This site asks a binder to engage a largely helical surface where acidic side chains are interspersed with an arginine and a few nonpolar groups. Burying those charges costs hydration, which complementary partners must repay. The target is the conserved oligomeric Golgi complex subunit 4 C-terminal domain-containing protein from Spiruromorpha, and the binder is a 125-residue nanobody. Every structure described here, like every gain, loss or neutral result, is computed rather than measured.

Target sequence: MFFQIFLTALNNVRASAECTKALKKGLLEDFEKHLTEVSELEKGKLENAVSQLDDLVRKFDSSANIGVDKLCTAVFRPKLKPVMELYLNVTHTPSESEFADFEAEDPFMDNFIATLDRQLAAFEPLLVPVNYQELLVVVCAEVSMQFERVIMKNVYNRLGGLQLDKDFRSLSSYLTNIAGWVVREKCTRLSQIVSIINVDSVAEAEECFHQLQHHNLMLTSDEAMKLLALRIDLPSDAIKNASF

Starting nanobody: QVQLQESGGGLVQAGGSLRLSCAASGRTHTIRYIGWFRQAPGKEREFVAAIGQYTSSKKYVDSVKGRFTISRDNSKNTVYLEMNSLKPEDTAVYYCGAIDLQSTSYNKVEGVAYWGQGTQVTVSS

This is the structural model for those sequences.
């Protein structure tokens, strides 16, 4: 199977980086045993050889990272996209009755997380730990981008904003559990998008945007305006006059 | 791979209250629900309540609705069952159970992947 050959090659490239590191370590240990007897010319040859080994490690790691990225774009992106797009089939302007139904039976995110976990778990035994960790990082970024796209295709009332915040918190919790600290970096923009939509008023959105300016703001004023405009329950004139 | 540790059981008079705790450790990212089940003497283990690991979903068996409240402290990986207005019929060993992310069921004993040791709750009349 060509796919299994690809995964084996990906693991072998990472193993080649480790072998190269081991060769470098052995070379340096041999040099240290003979340090007092080594000429200036020999020191220069050692430094050049170490530099070449470092370059080779970087090339192996870069090739592996490119391969992991291709795995994400070729396998994960197309499999996740139709599942993420089911978010479009859930109302984001729920009535109070519909919102209560959502609390009893989660309309989307519970199933999305289960699907994502199943797809990731299938690869955990097939990849060396470094490759699997890199896969988790690139898939986190992919999921964040896909969720942003479907968020932008919906309109919201206040309860829809609350449900969106709950959905984001659920997803973020799962991603943090599997990929750790890096999730904060990869989901910063998504967090800010959700914060702007999940407000009680236009004034709160303005305050939120201004506070974000002190915390690595990743949204333009135009983007913040477009996001707030997704809230169909907020006064259109207040939105048009918002100061971002 | 998941370890569950219950605490908080004891003896209480009818109408009283108890709070059970279930601390989870290990590979908790694989869990969909943490649930409470109970087993009275001579009876089968039955579902009581469950809470979603990642969602805000809270589920209860009808006989405890309004009296029991399930909650989670994510910072401690701990699930709580607040039991109020206790009745002698609530007397049982209470078990914490972890239900896998791939399970479609939250209320079936067969769907629980990992069990705690259980904690005794006795409600005197």
């Amino acid at each position: 199977m060509f796919f299994q050959i690809f995964l084996t090659a990906l693991n072998n490239v990472r193993a080649s980086a480790e072998c190269t590191k081991a060769l470098k370590k052995g070379l340096l240990e041999d040099f240290e045993k003979h340090l007092t007897e080594v000429s200036e010319l020999e020191k220069g040859k050692l430094e050049n050889a170490v530099s070449q080994l470092d370059d080779l490690v970087r090339k192996f790691d870069s090739s592996a990272n490119i391969g992991v990225d291709k795995l994400c774009t070729a396998v994960f992106r197309p499999k996740l996209k139709p599942v993420m797009e089911l978010y479009l089939n859930v109302t984001h302007t729920p009535s109070e009755s519909e919102f209560a139904d959502f609390e009893a039976e989660d309309p989307f995110m519970d199933n999305f997380i289960a699907t994502l976990d199943r797809q990731l778990a299938a690869f955990e035994p097939l990849l060396v730990p470094v490759n699997y960790q890199e896969l988790l990082v690139v898939v986190c970024a992919e999921v964040s981008m896909q969720f942003e796209r479907v968020i932008m295709k919906n309109v919201y009332n206040r309860l829809g904003g609350l449900q969106l915040d709950k959905d984001f918190r659920s997803l973020s919790s799962y991603l943090t559990n599997i990929a750790g600290w890096v999730v904060r970096e990869k989901c910063t923009r998504l967090s800010q998008i959700v914060s702007i939509i999940n407000v009680d008023s236009v004034a709160e959105a303005e305050e939120c945007f201004h506070q974000l300016q002190h915390h690595n703001l990743m949204l333009t004023s135009d983007e913040a305006m477009k996001l707030l405009a997704l809230r169909i329950d907020l006064p259109s004139d207040a939105i048009k006059n918002a100061s971002f | 791979q998941v370890q569950l540790q219950e605490s908080g059981g004891g003896l209480v008079q009818a109408g009283g209250s108890l709070r059970l705790s279930c601390a989870a450790s290990g590979r908790t990212h694989t869990i969909r629900y943490i649930g409470w089940f109970r087993q009275a003497p001579g009876k089968e283990r039955e579902f009581v309540a469950a809470i979603g690991q990642y969602t805000s979903s809270k589920k209860y068996v009808d006989s405890v609705k309004g009296r029991f409240t399930i909650s989670r402290d994510n910072s401690k990986n701990t699930v709580y069952l607040e039991m109020n207005s206790l009745k002698p019929e609530d007397t049982a060993v209470y078990y914490c159970g972890a239900i896998d992310l791939q399970s479609t069921s939250y209320n079936k004993v067969e769907g629980v992947a990992y069990w705690g040791q259980g904690t005794q709750v006795t409600v005197s009349s």

Numbering is sequential along each chain and follows no antibody scheme. All mutations are in the binder. At the start, its CDR1 pairs Arg27 and Arg32 with target Glu124 and Asp110, respectively. CDR2 sets Tyr54 against target Ile113 and Tyr174 and pairs Lys59 with target Glu105, while CDR3 lies by target Asp117 and Arg118. Each trial is compared with the baseline, the best design so far.

For Ser57→Thr in CDR2, the model expects binding to rise. Serine only grazes target Glu103, Ala104 and Asp106, whereas threonine settles against Ala104. The added methyl group plausibly gives that small nonpolar side chain a partner without sacrificing the hydroxyl. The mutation enters the baseline.

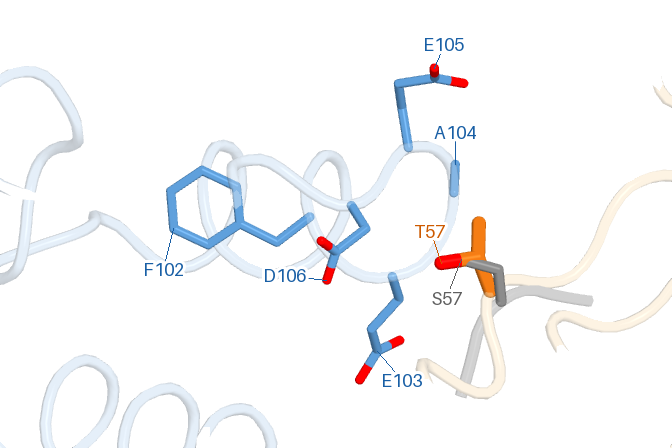
Ser57→Thr is shown with the old side chain in gray, the new one in orange and target residues Phe102 through Asp106 in blue. Dashes in these pictures mark polar contacts in a single prediction; the text follows the consensus of the predictions, so the two can differ.

The binder with Gly111→Ala is predicted to be a hit comparable to the baseline. Neither residue at this CDR3 position keeps a contact with the target, so the extra methyl appears to have nothing to engage. Glycine stays.

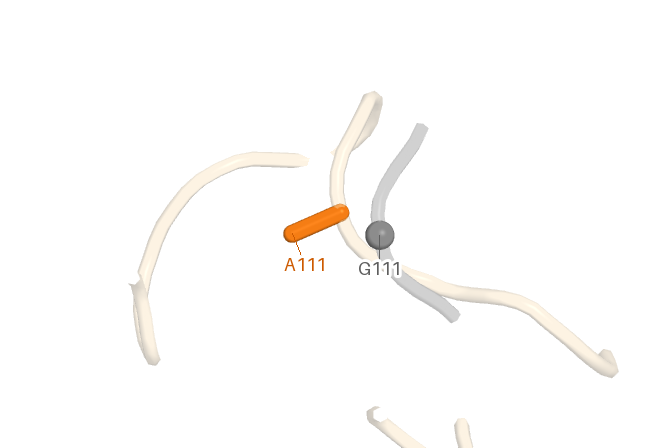
Gly111→Ala is shown with no target residue near enough to draw.

When introduced together, Thr30→Ser/Gln53→Trp greatly improve predicted binding. Position 30 in CDR1 has no lasting target contact before or after. In CDR2, Gln53 has none either, and the tryptophan merely brushes target Asn177. These contacts do not explain so large a gain. An effect on loop shape is possible, but neither mutation can be credited alone. Both are carried forward.

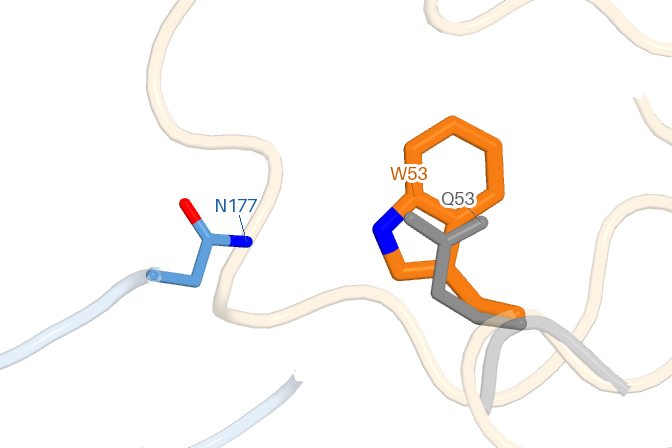
Gln53→Trp is shown beside target Asn177.

With Arg32→Thr/Leu101→Phe, binding would probably be severely compromised, according to the model. In the baseline, Arg32 of CDR1 forms a salt bridge with target Asp110 and a hydrogen bond to Asn111, while Leu101 of CDR3 rests on target Ile113, Asp117 and Tyr174. The variant cannot be placed reliably on the target. Threonine lacks arginine's reach and charge, and phenylalanine may crowd the leucine site, but their effects cannot be separated. Neither is kept.

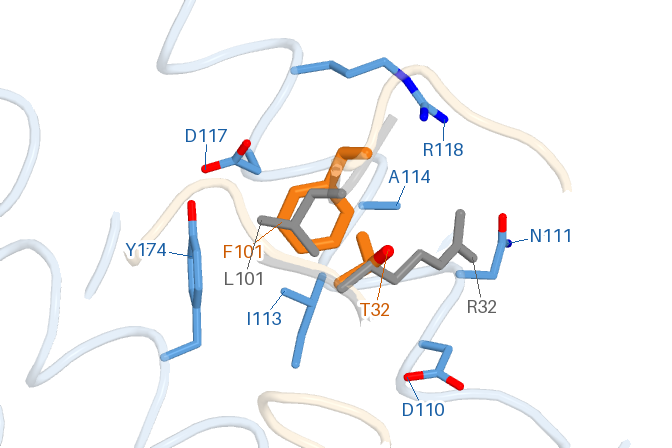
Arg32→Thr/Leu101→Phe is shown with target Asp110, Asn111, Ile113, Ala114, Asp117, Arg118 and Tyr174.

The Lys58→Arg/Thr104→Asp variant's affinity is estimated to be close to the baseline's. Position 58 in CDR2 retains its backbone-to-backbone hydrogen bond with target Glu103, and position 104 in CDR3 finds no steady partner as either residue. Binder Gln102 loses its hydrogen bond to the backbone of target Ala114, with no evident net cost. The baseline stands.

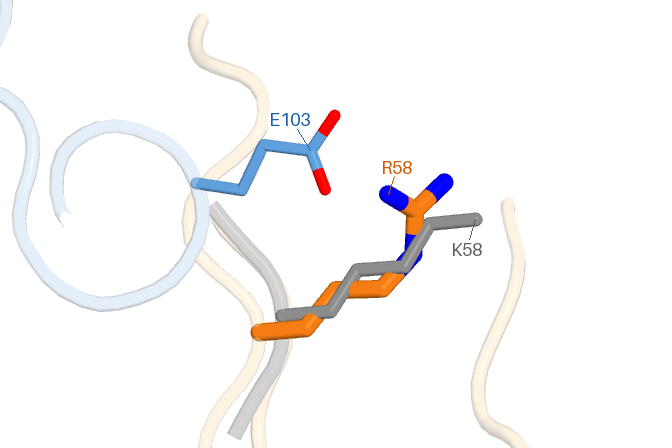
Lys58→Arg, from the paired mutation, is shown with target Glu103.

For Lys58→Arg alone, the model expects binding to hold. The hydrogen bond to target Glu103 again persists. Because it joins main-chain atoms, exchanging one long cationic side chain for another probably matters little. Lysine is retained.

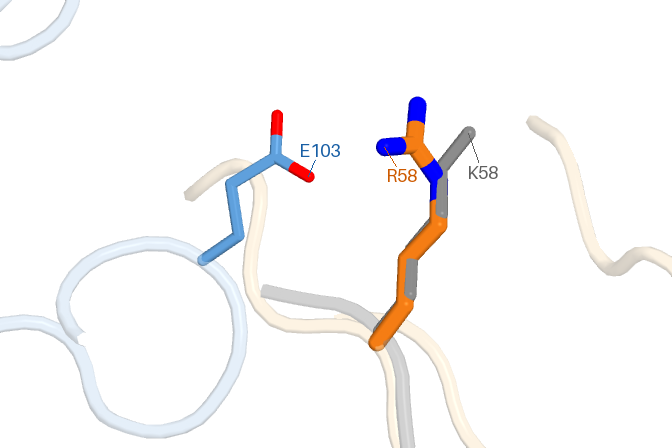
The single mutation Lys58→Arg is shown with target Glu103.

The binder with Tyr33→Asn/Thr55→Pro is predicted to be a far weaker hit than the baseline. Before the change, Tyr33 of CDR1 hydrogen-bonds to target Asp110, and Thr55 of CDR2 lies against target Asp106 and Asp110. Afterward, no dependable binding arrangement emerges. Asparagine may be too short to reach the carboxylate, and proline, which has no backbone NH, may distort the loop. Either could be responsible, and both are dropped.

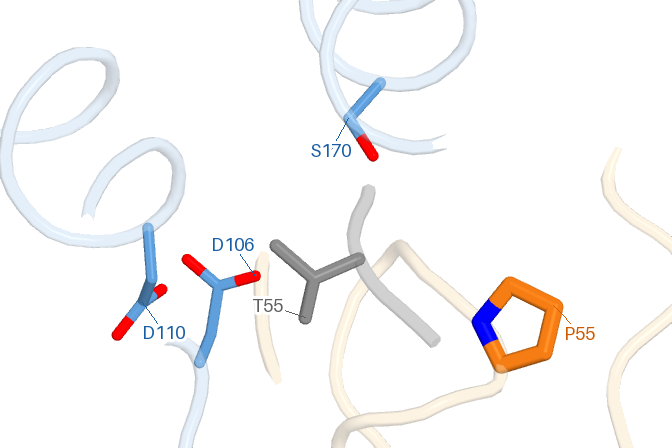
Thr55→Pro is shown with target Asp106, Asp110 and Ser170, the variant laid onto the earlier design's pose.

Introducing Asp100→Thr/Thr104→Asp into CDR3 improves computed binding. Position 100 has no stable target contact in either form, but binder Asp104 now makes a salt bridge with target Arg118. Binder Gln102 gives up its hydrogen bonds to that arginine and to the backbone of target Ala114, while binder Thr57 gains contact with target Glu103. Binder Arg32 now rests against target Ala114, close to the like charge of Arg118.

The same aspartate made no bridge when paired with Lys58→Arg. Removing the nearby negative charge at position 100 may therefore help the loop present it, although Asp100→Thr is never tested alone. Both mutations join the baseline.

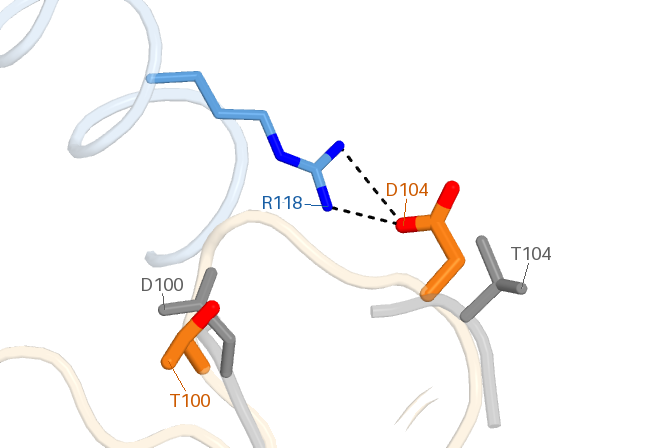
Asp100→Thr/Thr104→Asp is shown with target Arg118.

If His29→Tyr were made, binding would be expected to suffer. Both rings at this CDR1 position lie against target Asn177 and Ile178, so the local contacts do not explain the decline. Over in CDR2, Thr57 loses touch with target Glu103 and Asp106, suggesting that the larger ring subtly alters how the binder sits. Histidine stays.

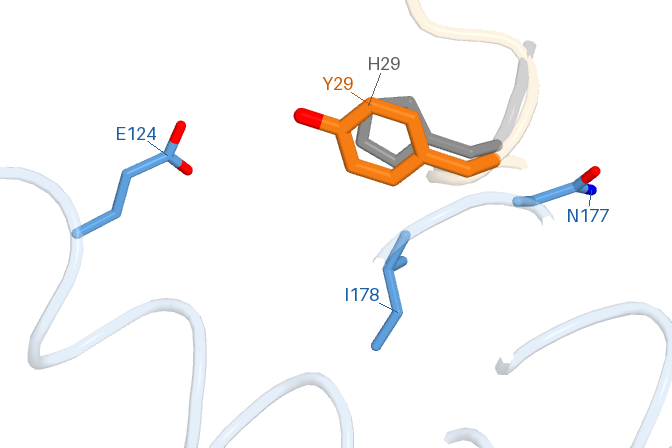
His29→Tyr is shown with target Glu124, Asn177 and Ile178.

The Tyr33→Trp/Tyr54→Arg variant's affinity is estimated to be far below the baseline's. Binder Tyr54 ordinarily nestles against target Ile113, Ser173 and Tyr174, with a hydrogen bond to Asn177 and a backbone hydrogen bond to Ser170. Arginine keeps none of these, and tryptophan loses Tyr33's bond to target Asp110. The binder shifts, also breaking the packing of its Arg32 on target Ala114 and of its Thr57 on target Glu103 and Asp106. A flexible cation may be ill suited to the partly nonpolar patch, though the bulkier ring at position 33 could also be to blame. The pair is discarded.

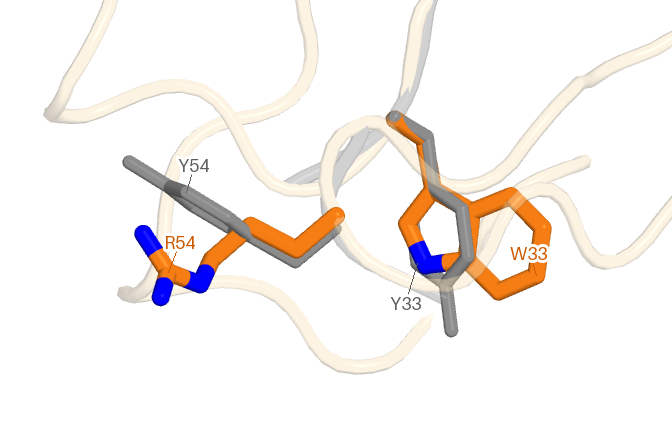
Tyr33→Trp/Tyr54→Arg is shown with the old binder laid onto the new pose and no target residue near enough to draw.

For Thr57→Ser/Leu101→Pro, the model expects binding to fall sharply. Serine only skims target Glu103, Ala104 and Asp106, undoing the first trial's favorable change. Proline keeps contact with target Ala114 and Asp117 and the backbone hydrogen bond to Arg118, against which it also packs, but it loses leucine's reach to target Ile113 and Tyr174. Hydrogen bonds from binder Gln102 to target Asp117 and from binder Ser103 to target Arg118 disappear too. Reduced nonpolar contact and a more constrained CDR3 plausibly compound the loss at position 57. The baseline is unchanged.

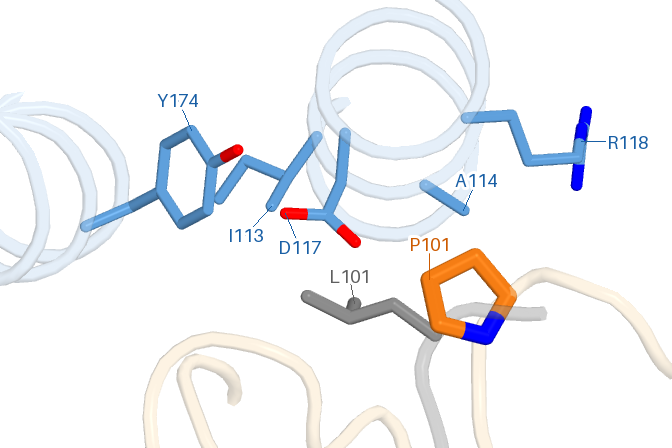
Leu101→Pro is shown with target Ile113, Ala114, Asp117, Arg118 and Tyr174.

The binder with Tyr54→Gly/Thr57→Ala is modelled as a much weaker hit than the baseline. Glycine removes the ring that covers target Ile113, Ser173 and Tyr174, and alanine trims the side chain that meets target Glu103 and Asp106. The variant's placement is too uncertain to assign new contacts. CDR2 probably loses too much surface and may become more flexible, though each mutation's share is unknown. Neither is adopted.

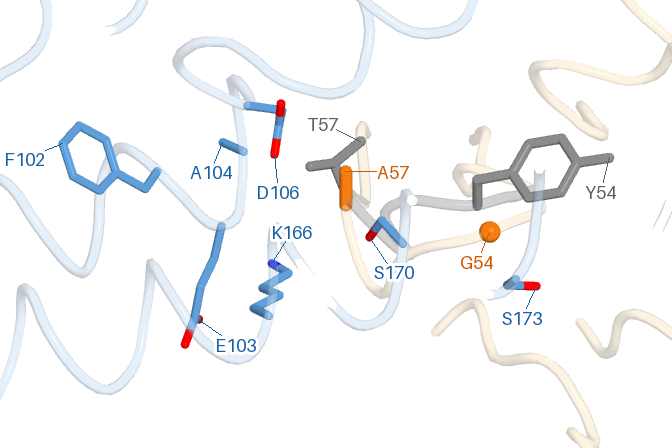
Tyr54→Gly/Thr57→Ala is laid onto the earlier design's pose, with target residues including Glu103, Asp106, Ser170 and Ser173.

Introduced on its own, Tyr54→His impairs predicted binding. Histidine preserves contact with target Ile113 and Tyr174 and the backbone hydrogen bond to Ser170, but loses the packing against Ser173 and the hydrogen bond to Asn177. Binder Thr57 also parts from target Glu103. The smaller ring seems to do only part of the job, which suggests that tyrosine's length and hydroxyl matter. Tyrosine remains.

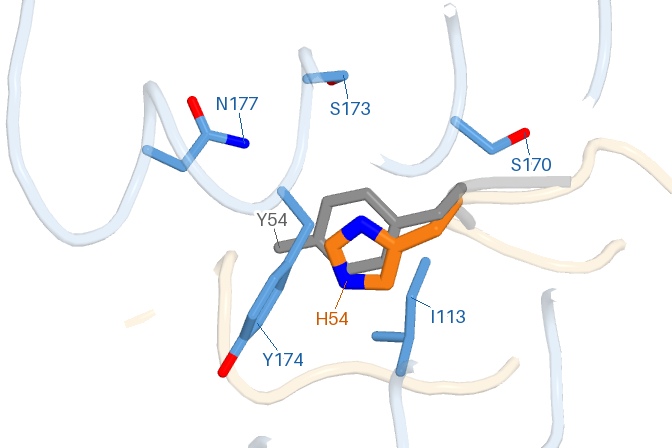
Tyr54→His is shown with target Ile113, Ser170, Ser173, Tyr174 and Asn177.

If Lys59→Ile were made in CDR2, the model suggests, binding would probably be compromised. Lysine forms a salt bridge with target Glu105 and a hydrogen bond to the backbone of Ala104. Isoleucine can supply neither and makes only glancing contact with that alanine, while binder Thr57 comes away from target Glu103 and Asp106. This acidic stretch appears to prefer a long, positively charged donor, and lysine is kept.

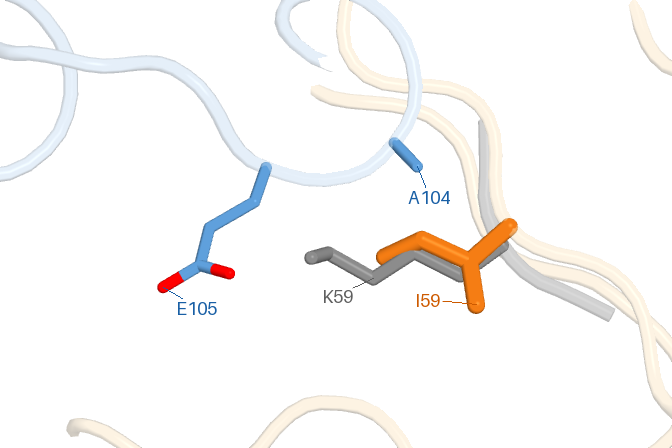
Lys59→Ile is shown with target Ala104 and Glu105.

The best design overall carries Thr30→Ser/Gln53→Trp/Ser57→Thr/Asp100→Thr/Thr104→Asp. It is predicted to bind far better than the starting nanobody, and its interface is modelled with confidence.

Final nanobody: QVQLQESGGGLVQAGGSLRLSCAASGRTHSIRYIGWFRQAPGKEREFVAAIGWYTSTKKYVDSVKGRFTISRDNSKNTVYLEMNSLKPEDTAVYYCGAITLQSDSYNKVEGVAYWGQGTQVTVSS

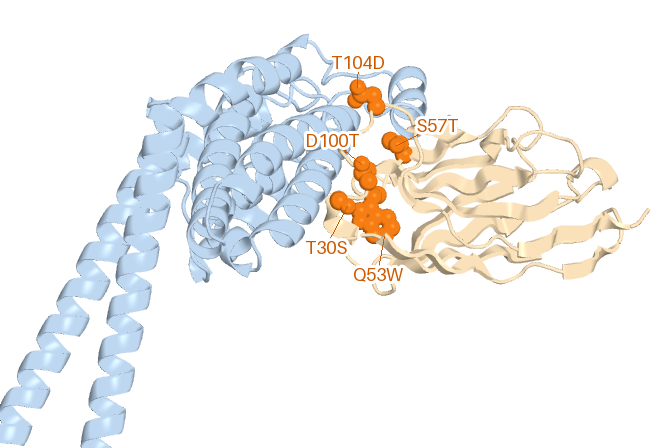
The final complex is shown with the target in pale blue, the binder in pale orange and the side chains that differ from the start as orange spheres.

The predictions favor a binder that covers target Ile113 and Tyr174 with nonpolar surface and matches the charges around them. Tyrosine at binder position 54 combines that cover with a hydrogen bond to target Asn177, and leucine at 101 reaches the same patch. Along target Glu103 to Asp106, the preferred partners are threonine at 57 and lysine at 59, while position 58 binds through its backbone and accepts lysine or arginine. Target Asp110 is met by binder Arg32, Tyr33 and Thr55, although the evidence for these, as for Leu101, comes only from paired mutations. Binder Arg27 pairs with target Glu124 but remains untested.

Target Arg118 is served by aspartate at binder position 104, favored together with threonine at 100. Binder Ser30 and Trp53 are likewise best kept as a pair, though their benefit is unexplained. The predictions argue against shrinking the ring at 54, replacing the charge at 59 with a hydrophobic side chain, or enlarging His29 to tyrosine, and, less directly, against proline at 55 or 101.